The target is a DUF1877 family protein from Flavobacteriaceae, possibly a single domain of the full protein. Its binding site is built largely from loops and helices, and mixes aromatic, aliphatic and acidic side chains.

Target sequence: MGQSSTFYEKKKTDFNKIKEDPSLFGITETESLETLEQNAFGIEFILKKMMDAKQHVLIEQIFHPKDYLGEKPDYENIDFNEFILDELEDKSIEFLAPDLILEMDNLLRSVKENELEKSYNFSELNSNGIYPENWHDNESSDQAFNCRHIAEGIEQLKSILDRAKKSGNYIFVFSG

The starting design is a 64-residue minibinder with three helices: RRRRLSPGSGISHERLTREFFELLMRARGIDPADVSDDYRREMEAEISRKLSFKALEALINVLN

Computed backbone of the complex, before any changes:
């Protein structure tokens, strides 16, 4: 089981419930979801390579949103000689609000397949230590961690951003 | 002086676990090279099981 990123679309009314009580995340309905199977870091790297530096903060937020619900541990005041490991977990829930979803949708609409293919370089991904560090150029239909896998993940992102934009919904982002 | 981790660094959860373990040992005055393989394996497994990617990133940034 490897690291994946899952995007959960929630109605504004359900977002408001979760805002008041984050434990309701798992109880409220999910309108749709997309899971990026071990390719999120690769997608982020390639998008940053394709885009101007001024867009990099926006790209980063797709995978690492700055907005969140819940509380984070006070990491600056931990006594590393005397702590309980369970208490160090960050249980906050990161999300994308509708205005940011609109910006991200506009950004990803500009991604052209031919430019993506030119930007994909498996040696560069691996030499930069981009998880899972086994990128390659074999495009056989039974293979992953290739240019097609990046393209498929971008299409998943375009799809959920488009749906959430059209519905005025929120997206919660879980990385694991 | 070590660099602070940034979003999108691409570093795996497994690598973050190992880095946190080593930084934690040094913060407690223990040379990681002096730690037995069994203790390291058990602690890294516990850390990996209990701490998410974002928790490890924040902890490493505090310890650097």
């Amino acid at each position: 089981m490897g690291q994946s990123s899952t995007f959960y679309e929630k109605k504004k009314t359900d977002f408001n419930k979760i805002k008041e009580d984050p434990s309701l995340f798992g109880i409220t309905e999910t309108e749709s979801l997309e899971t990026l199977e071990q390719n999120a870091f690769g997608i982020e790297f390639i998008l940053k390579k394709m885009m101007d530096a001024k867009q990099h903060v926006l790209i980063e937020q797709i995978f690492h949103p700055k907005d969140y619900l819940g509380e984070k541990p006070d990491y600056e005041n931990i006594d590393f000689n005397e702590f309980i490991l369970d208490e160090l977990e960050d249980k906050s829930i990161e999300f994308l609000a509708p205005d940011l979803i609109l910006e991200m949708d506009n950004l990803l609409r500009s991604v052209k397949e031919n430019e993506l293919e030119k930007s994909y370089n498996f040696s560069e991904l691996n030499s930069n230590g981009i998880y899972p560090e086994n990128w390659h150029d074999n495009e056989s239909s039974d293979q992953a961690f290739n240019c097609r896998h990046i393209a498929e993940g971008i299409e998943q992102l375009k799809s959920i951003l488009d749906r959430a934009k059209k519905s005025g919904n929120y997206i919660f982002v879980f990385s694991g | 002086r070590r660099r602070r981790l940034s979003p999108g660094s691409g570093i795996s959860h497994e690598r973050l676990t190992r880095e946190f373990f080593e930084l934690l040992m040094r913060a407690r005055g223990i040379d990681p090279a002096d730690v037995s393989d069994d203790y390291r394996r058990e602690m890294e497994a516990e850390i990996s099981r209990k701490l998410s990617f974002k928790a490890l990133e924040a902890l490493i940034n505090v310890l650097n």

Every structure and every change in binding described here is computed, and none is measured. Each mutant makes its swaps in the incumbent, the best binder so far, and is compared with it.

## Mutant 1: K50L/L63W

K50L/L63W is predicted to weaken binding. In the incumbent, K50 on helix 2 lies against target L85 and D86 and forms a salt bridge with D86, while L63 on helix 3 touches target F80. Leucine cannot pair with an acid, and tryptophan needs much more room. Either could matter, but the mutant has no reliable pose to inspect.

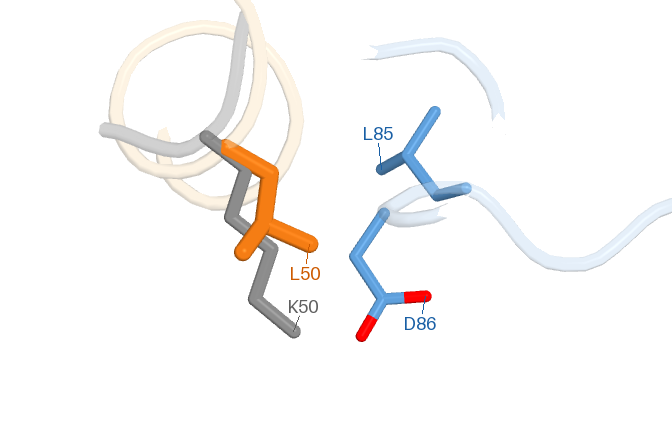
K50L beside target L85 and D86, with the old side chain gray, the new one orange and target residues blue. Only one of the repeated predictions is pictured each time, with dashes for its possible hydrogen bonds; a bond that most other predictions lack is treated as absent in the text.

## Mutant 2: L24F/L63F

L24F/L63F scores below the incumbent. L24 on helix 1 rests on target F80 and F83, so both swaps put rings where leucines meet F80. Aromatic rings often pack well together, but these may be too bulky. That remains a guess, because the model cannot place this binder with confidence.

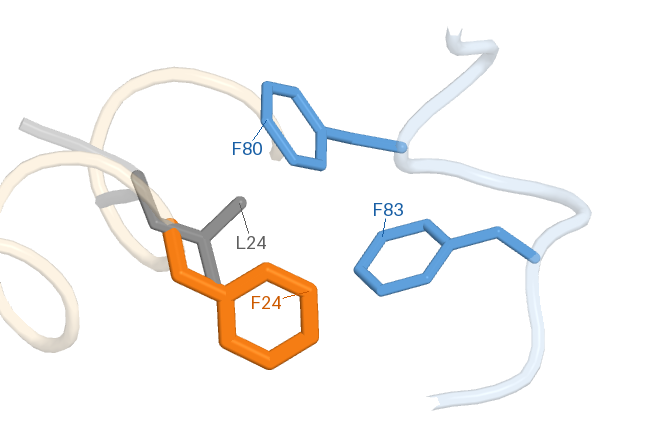
L24F near target F80 and F83.

## Mutant 3: K50M/K54L

K50M/K54L is far less likely to bind, by the model. Although close to the like charge of target K72, the incumbent's K54 on helix 3 makes a salt bridge with target D90 and hydrogen bonds to the backbone and side chain of S92. Leucine can do neither, and methionine cannot pair with target D86. Losing this polar chemistry is a plausible cause, though no dependable pose emerges.

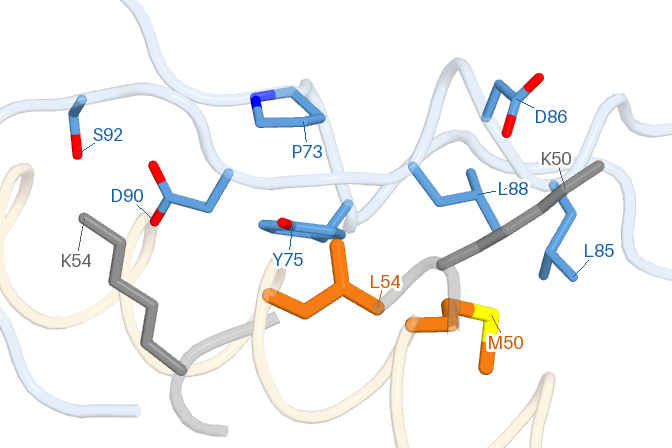
K50M and K54L laid onto the earlier design's pose, near target L85, D86, D90 and S92.

## Mutant 4: K50Y/F53Y

K50Y/F53Y is superior by the score and becomes the incumbent. Y50 still lies against target L85 and D86, without the salt bridge, and Y53 on helix 3 keeps phenylalanine's contact with target F41. The salt bridge is therefore dispensable here. Tyrosine's broad ring and polar tip may suit a leucine next to an aspartate, but the two swaps share the credit.

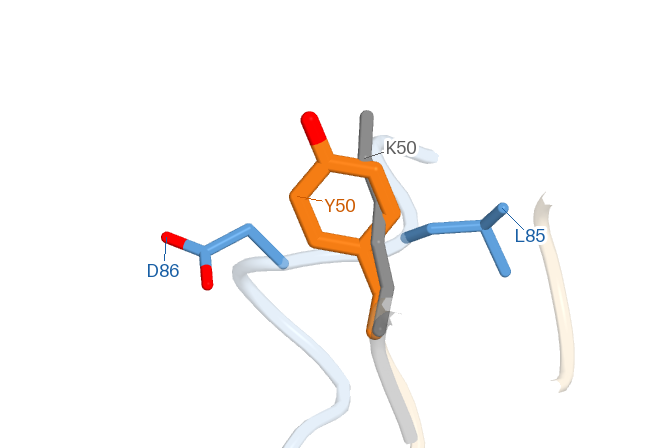
K50Y against target L85 and D86.

## Mutant 5: L59I/L63M

L59I/L63M scores about level with the incumbent, which stays. On helix 3, I59 meets target Y75, F80 and L88 just as leucine does, and M63 keeps the contact with F80. Binder F20 gains a contact with F80 while V62 loses one. This patch appears to tolerate hydrophobic side chains of roughly leucine's size.

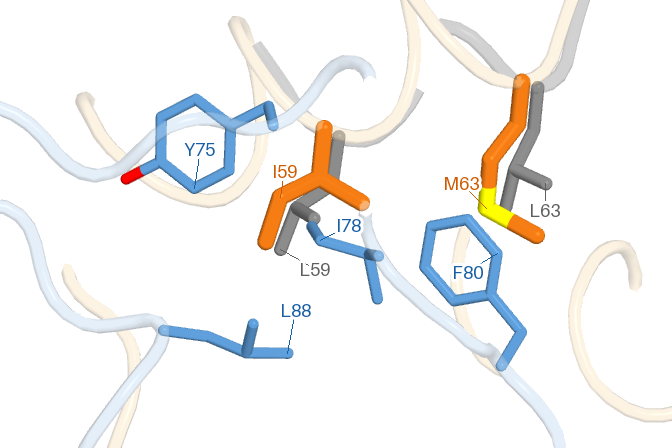
L59I and L63M among target Y75, I78, F80 and L88.

## Mutant 6: P7Y/L59W

With P7Y/L59W, predicted affinity is lower. In the binder's opening loop, Y7 keeps proline's contact with target H64 but loses E60. W59 retains leucine's partners, adds target P73 and I78, and hydrogen bonds to the L88 backbone, while binder V62 leaves F80. A wider reach need not be a better fit, and the large ring may displace its neighbors.

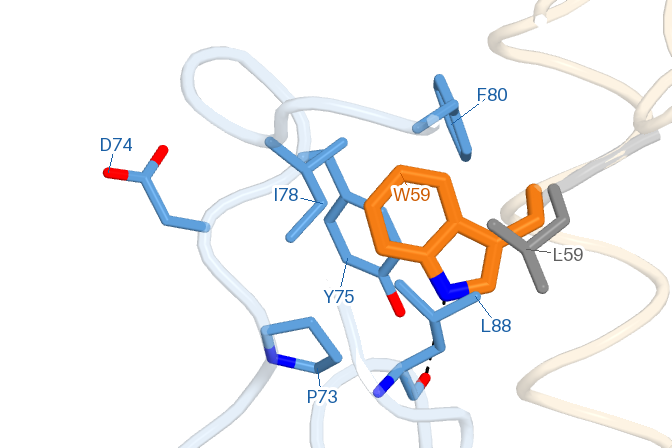
L59W among target P73, Y75, I78, F80 and L88.

## Mutant 7: I47V/L51Y

I47V/L51Y scores far below the incumbent. I47 on helix 2 touches target L85, and L51, in the following loop, nestles against target L85, L88 and E89. Valine shortens one side chain while tyrosine enlarges the other, which could spoil a close hydrophobic fit. The pose is too uncertain to confirm this.

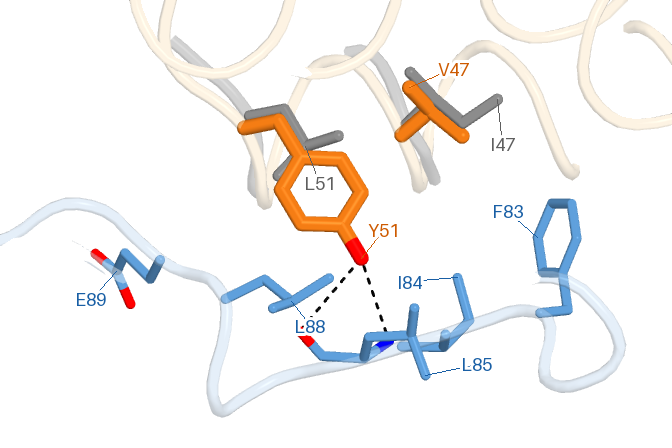
L51Y and I47V near target L85, L88 and E89.

## Mutant 8: L24I/Y50H

L24I/Y50H leaves predicted binding essentially unchanged and is not kept. I24 still reaches target F80 and F83. H50 preserves tyrosine's contacts and adds a hydrogen bond to target D86, so another polar ring seems acceptable. Gains may be offset nearby, where binder L51 slips off target L85 and E89, and binder S52 loses its backbone hydrogen bond to E89.

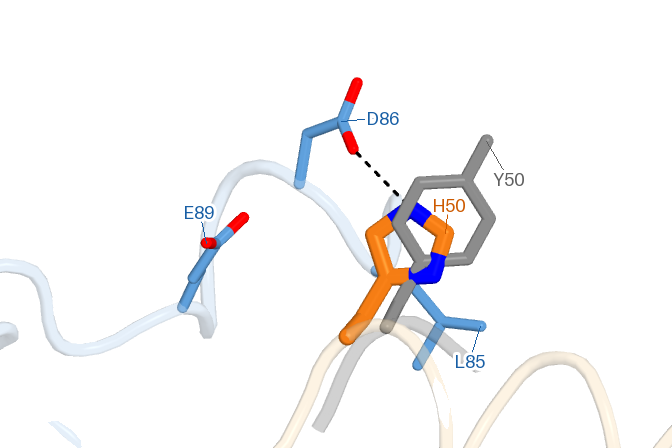
Y50H beside target L85, D86 and E89.

## Mutant 9: G10Y/V62K

G10Y/V62K is inferior by the score. In the opening loop, Y10 keeps glycine's backbone hydrogen bond with target Y131 and adds packing against F41, F45 and I130. On helix 3, K62 keeps target Y75 and gains a salt bridge with E76, but gives up valine's contact with F80. That loss, or strain from replacing a flexible glycine, may outweigh the additions.

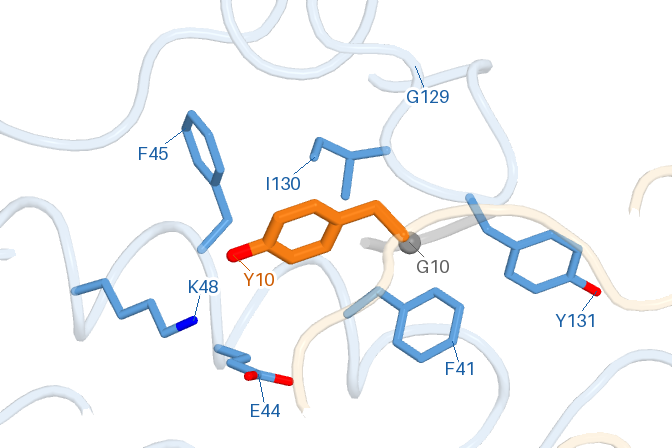
G10Y near target F41, F45, I130 and Y131.

## Mutant 10: H13V/E57V

H13V/E57V is predicted to strengthen binding, and both swaps are carried forward. On helix 1, V13 touches target Q3 and hydrogen bonds to it through the backbone, as histidine does. Position 57 on helix 3 has no lasting target contact before or after. The contacts do not explain the gain, though removing an acid might help near an acidic target.

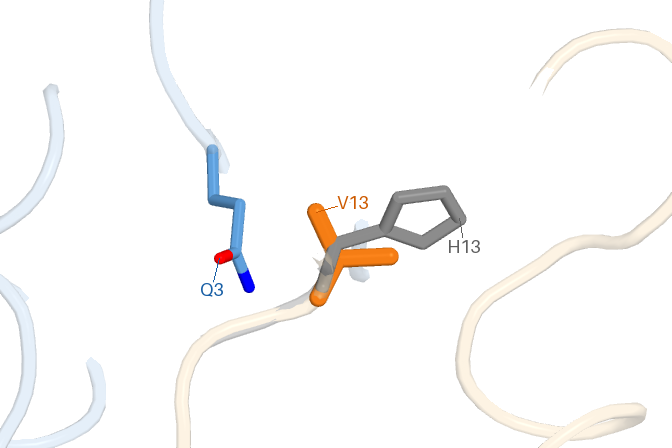
H13V next to target Q3.

## Mutant 11: R15E/K54R

Predicted affinity is much lower for R15E/K54R. R15 on helix 1 forms a salt bridge with target E133, and E15 replaces that attraction with neighboring negative charges. R54 preserves lysine's salt bridges, which in the incumbent involve both target D90 and E94, and still hydrogen bonds to S92. The charge reversal is the likelier culprit, although the bulkier arginine cannot be cleared.

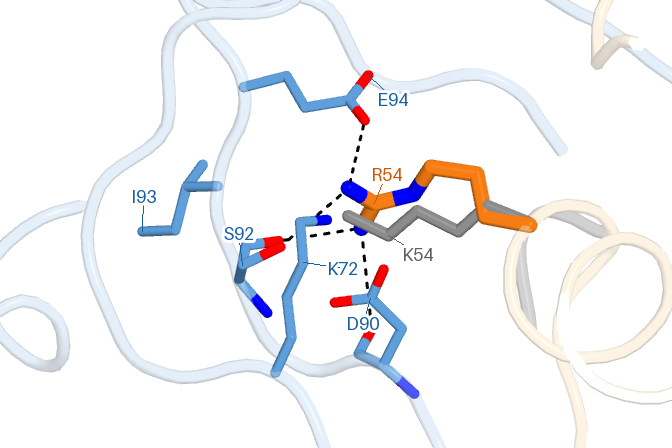
K54R among target K72, D90, S92 and E94.

## Mutant 12: I47L/L63F

I47L/L63F is less likely to bind, by the model. L47 still touches target L85 and F63 of the binder still touches target F80, but binder L51 loses target E89. With partners so similar, shape may be responsible. Each mutant so far with an aromatic residue at binder position 63 scores lower, though always alongside another swap.

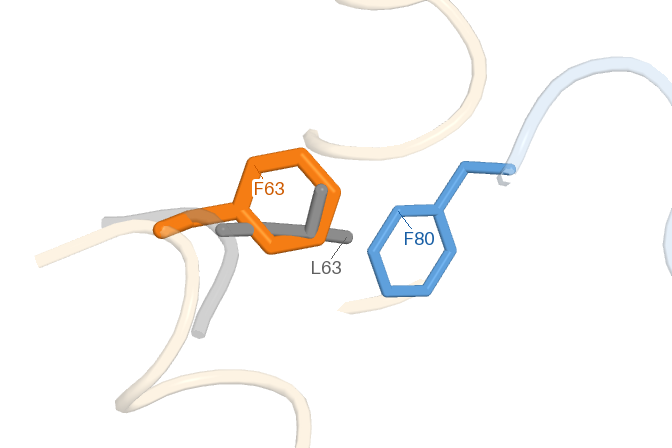
L63F against target F80.

## Mutant 13: R15D/L24I

R15D/L24I is predicted to weaken binding. D15 puts an acid beside target E133 in place of the salt bridge, and I24 holds target F83 but loses F80. L24I also appears in the neutral mutant 8, so suspicion falls mainly on D15, echoing the charge reversal in mutant 11.

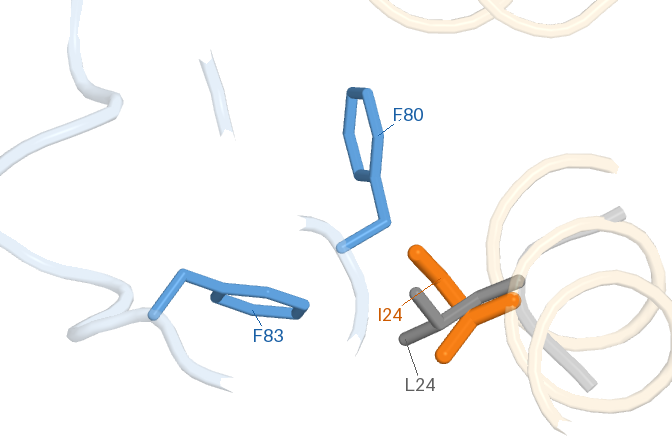
L24I near target F80 and F83.

## Mutant 14: R28I/N64Q

R28I/N64Q scores above the incumbent and takes its place. On helix 1, R28 hydrogen bonds to the backbone of target F80, whereas I28 packs against target N81. The binder's last residue makes no persistent target contact as either asparagine or glutamine. Compact packing may be worth more than a hydrogen bond from a long, flexible arginine, though N64Q could contribute indirectly.

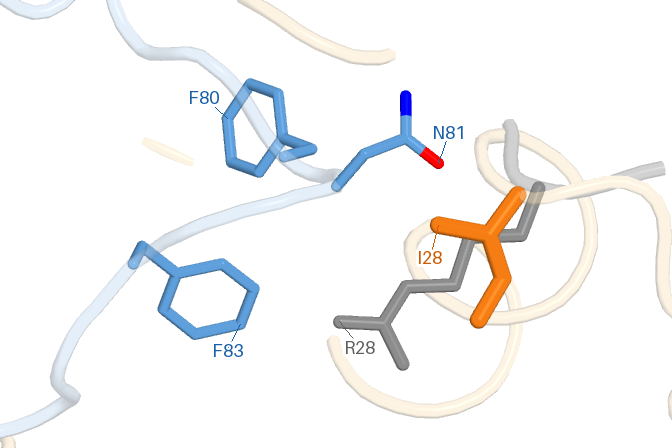
R28I beside target F80, N81 and F83.

## Mutant 15: L24V/L59F

L24V/L59F is far inferior by the score. V24 loses leucine's steady hold on target F80 and F83, probably because it is too short. F59 keeps leucine's partners and adds target I78, yet binder I28, I47 and A55 come away from target N81, L85 and E89, respectively. As in mutant 6, a ring at position 59 may disturb the surrounding fit.

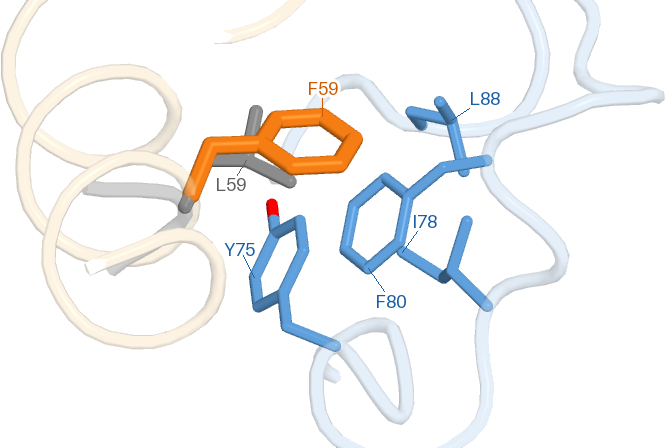
L59F among target Y75, I78, F80 and L88.

## Mutant 16: I28R/Y50K

I28R/Y50K, which restores two starting residues, has lower predicted affinity. R28 trades packing on target N81 for its old hydrogen bond to the F80 backbone, and K50 regains the salt bridge with target D86. Binder A55 loses target E89. The result supports keeping I28 and Y50 as a pair, without showing which matters more.

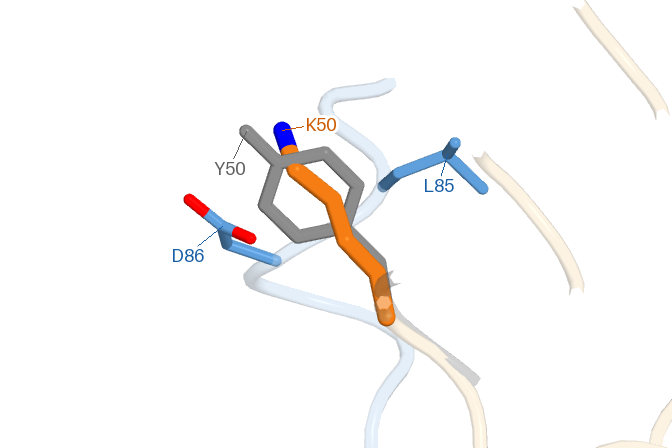
Y50K beside target L85 and D86.

## Mutant 17: R4Y/S52E

R4Y/S52E is much less likely to bind, by the model, and has no trustworthy pose. In the incumbent, R4 in the opening loop has no steady partner, while S52, just before helix 3, hydrogen bonds to target E89 through both backbone and side chain. Glutamate would replace a small hydrogen bond donor with a charge that repels E89, making S52E the more plausible cause.

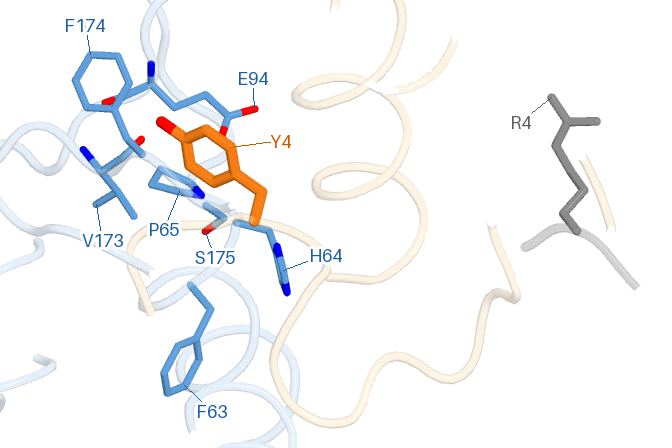
R4Y laid onto the earlier design's pose, near target F63, H64, P65 and E94.

## Mutant 18: E46D/A55H

E46D/A55H scores well below the incumbent, by a large margin. Position 46 on helix 2 only grazes target L85 with either acid. On helix 3, A55 touches target E89, whereas H55 also reaches Y75, L88 and D90 and hydrogen bonds to the L88 and D90 backbones. Meanwhile binder L51 loses target L88 and E89, and binder S52 loses its backbone bond to E89. Histidine seems to wedge in at its neighbors' expense.

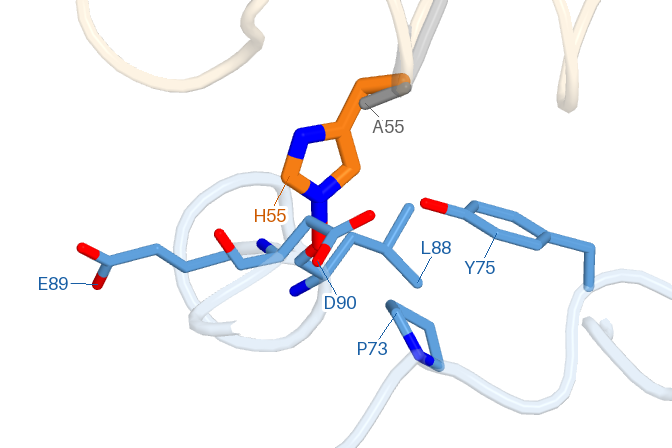
A55H among target Y75, L88, E89 and D90.

## The final design and what the target wants

The best design overall is mutant 14, which carries H13V/R28I/K50Y/F53Y/E57V/N64Q. It scores far above the start, and its interface is predicted with confidence.

Final sequence: RRRRLSPGSGISVERLTREFFELLMRAIGIDPADVSDDYRREMEAEISRYLSYKALVALINVLQ

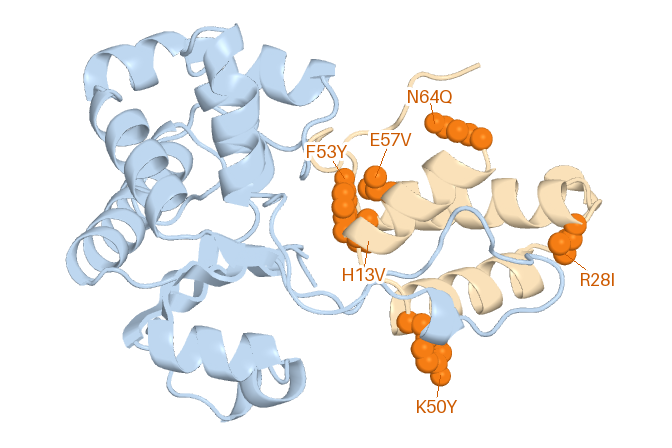
The whole final complex, with the target pale blue, the binder pale orange and side chains that differ from the start as orange spheres.

Because the swaps come in pairs, preferences at single positions are inferences. The predictions favor medium-sized aliphatic side chains over the target's hydrophobic patch of Y75, F80, F83, L85 and L88, supplied by binder L24, I47, L51, L59, V62 and L63. They also favor the combination of binder I28 against target N81, Y50 over target L85 and D86, and Y53 against target F41, along with the two valines at binder positions 13 and 57.

On the polar side, they favor keeping binder R15 opposite target E133, S52 bonded to target E89, and K54 among target D90, S92 and E94. Binder G10 also retains its backbone bond to target Y131.

The changes to avoid, by the model, are acids at binder positions 15 and 52, loss of the lysine at 54, shortening at 24 or 47, and rings at 24, 51, 55, 59 or 63. Extra contacts from a bulky residue repeatedly accompany lower predicted affinity when existing contacts are lost around it.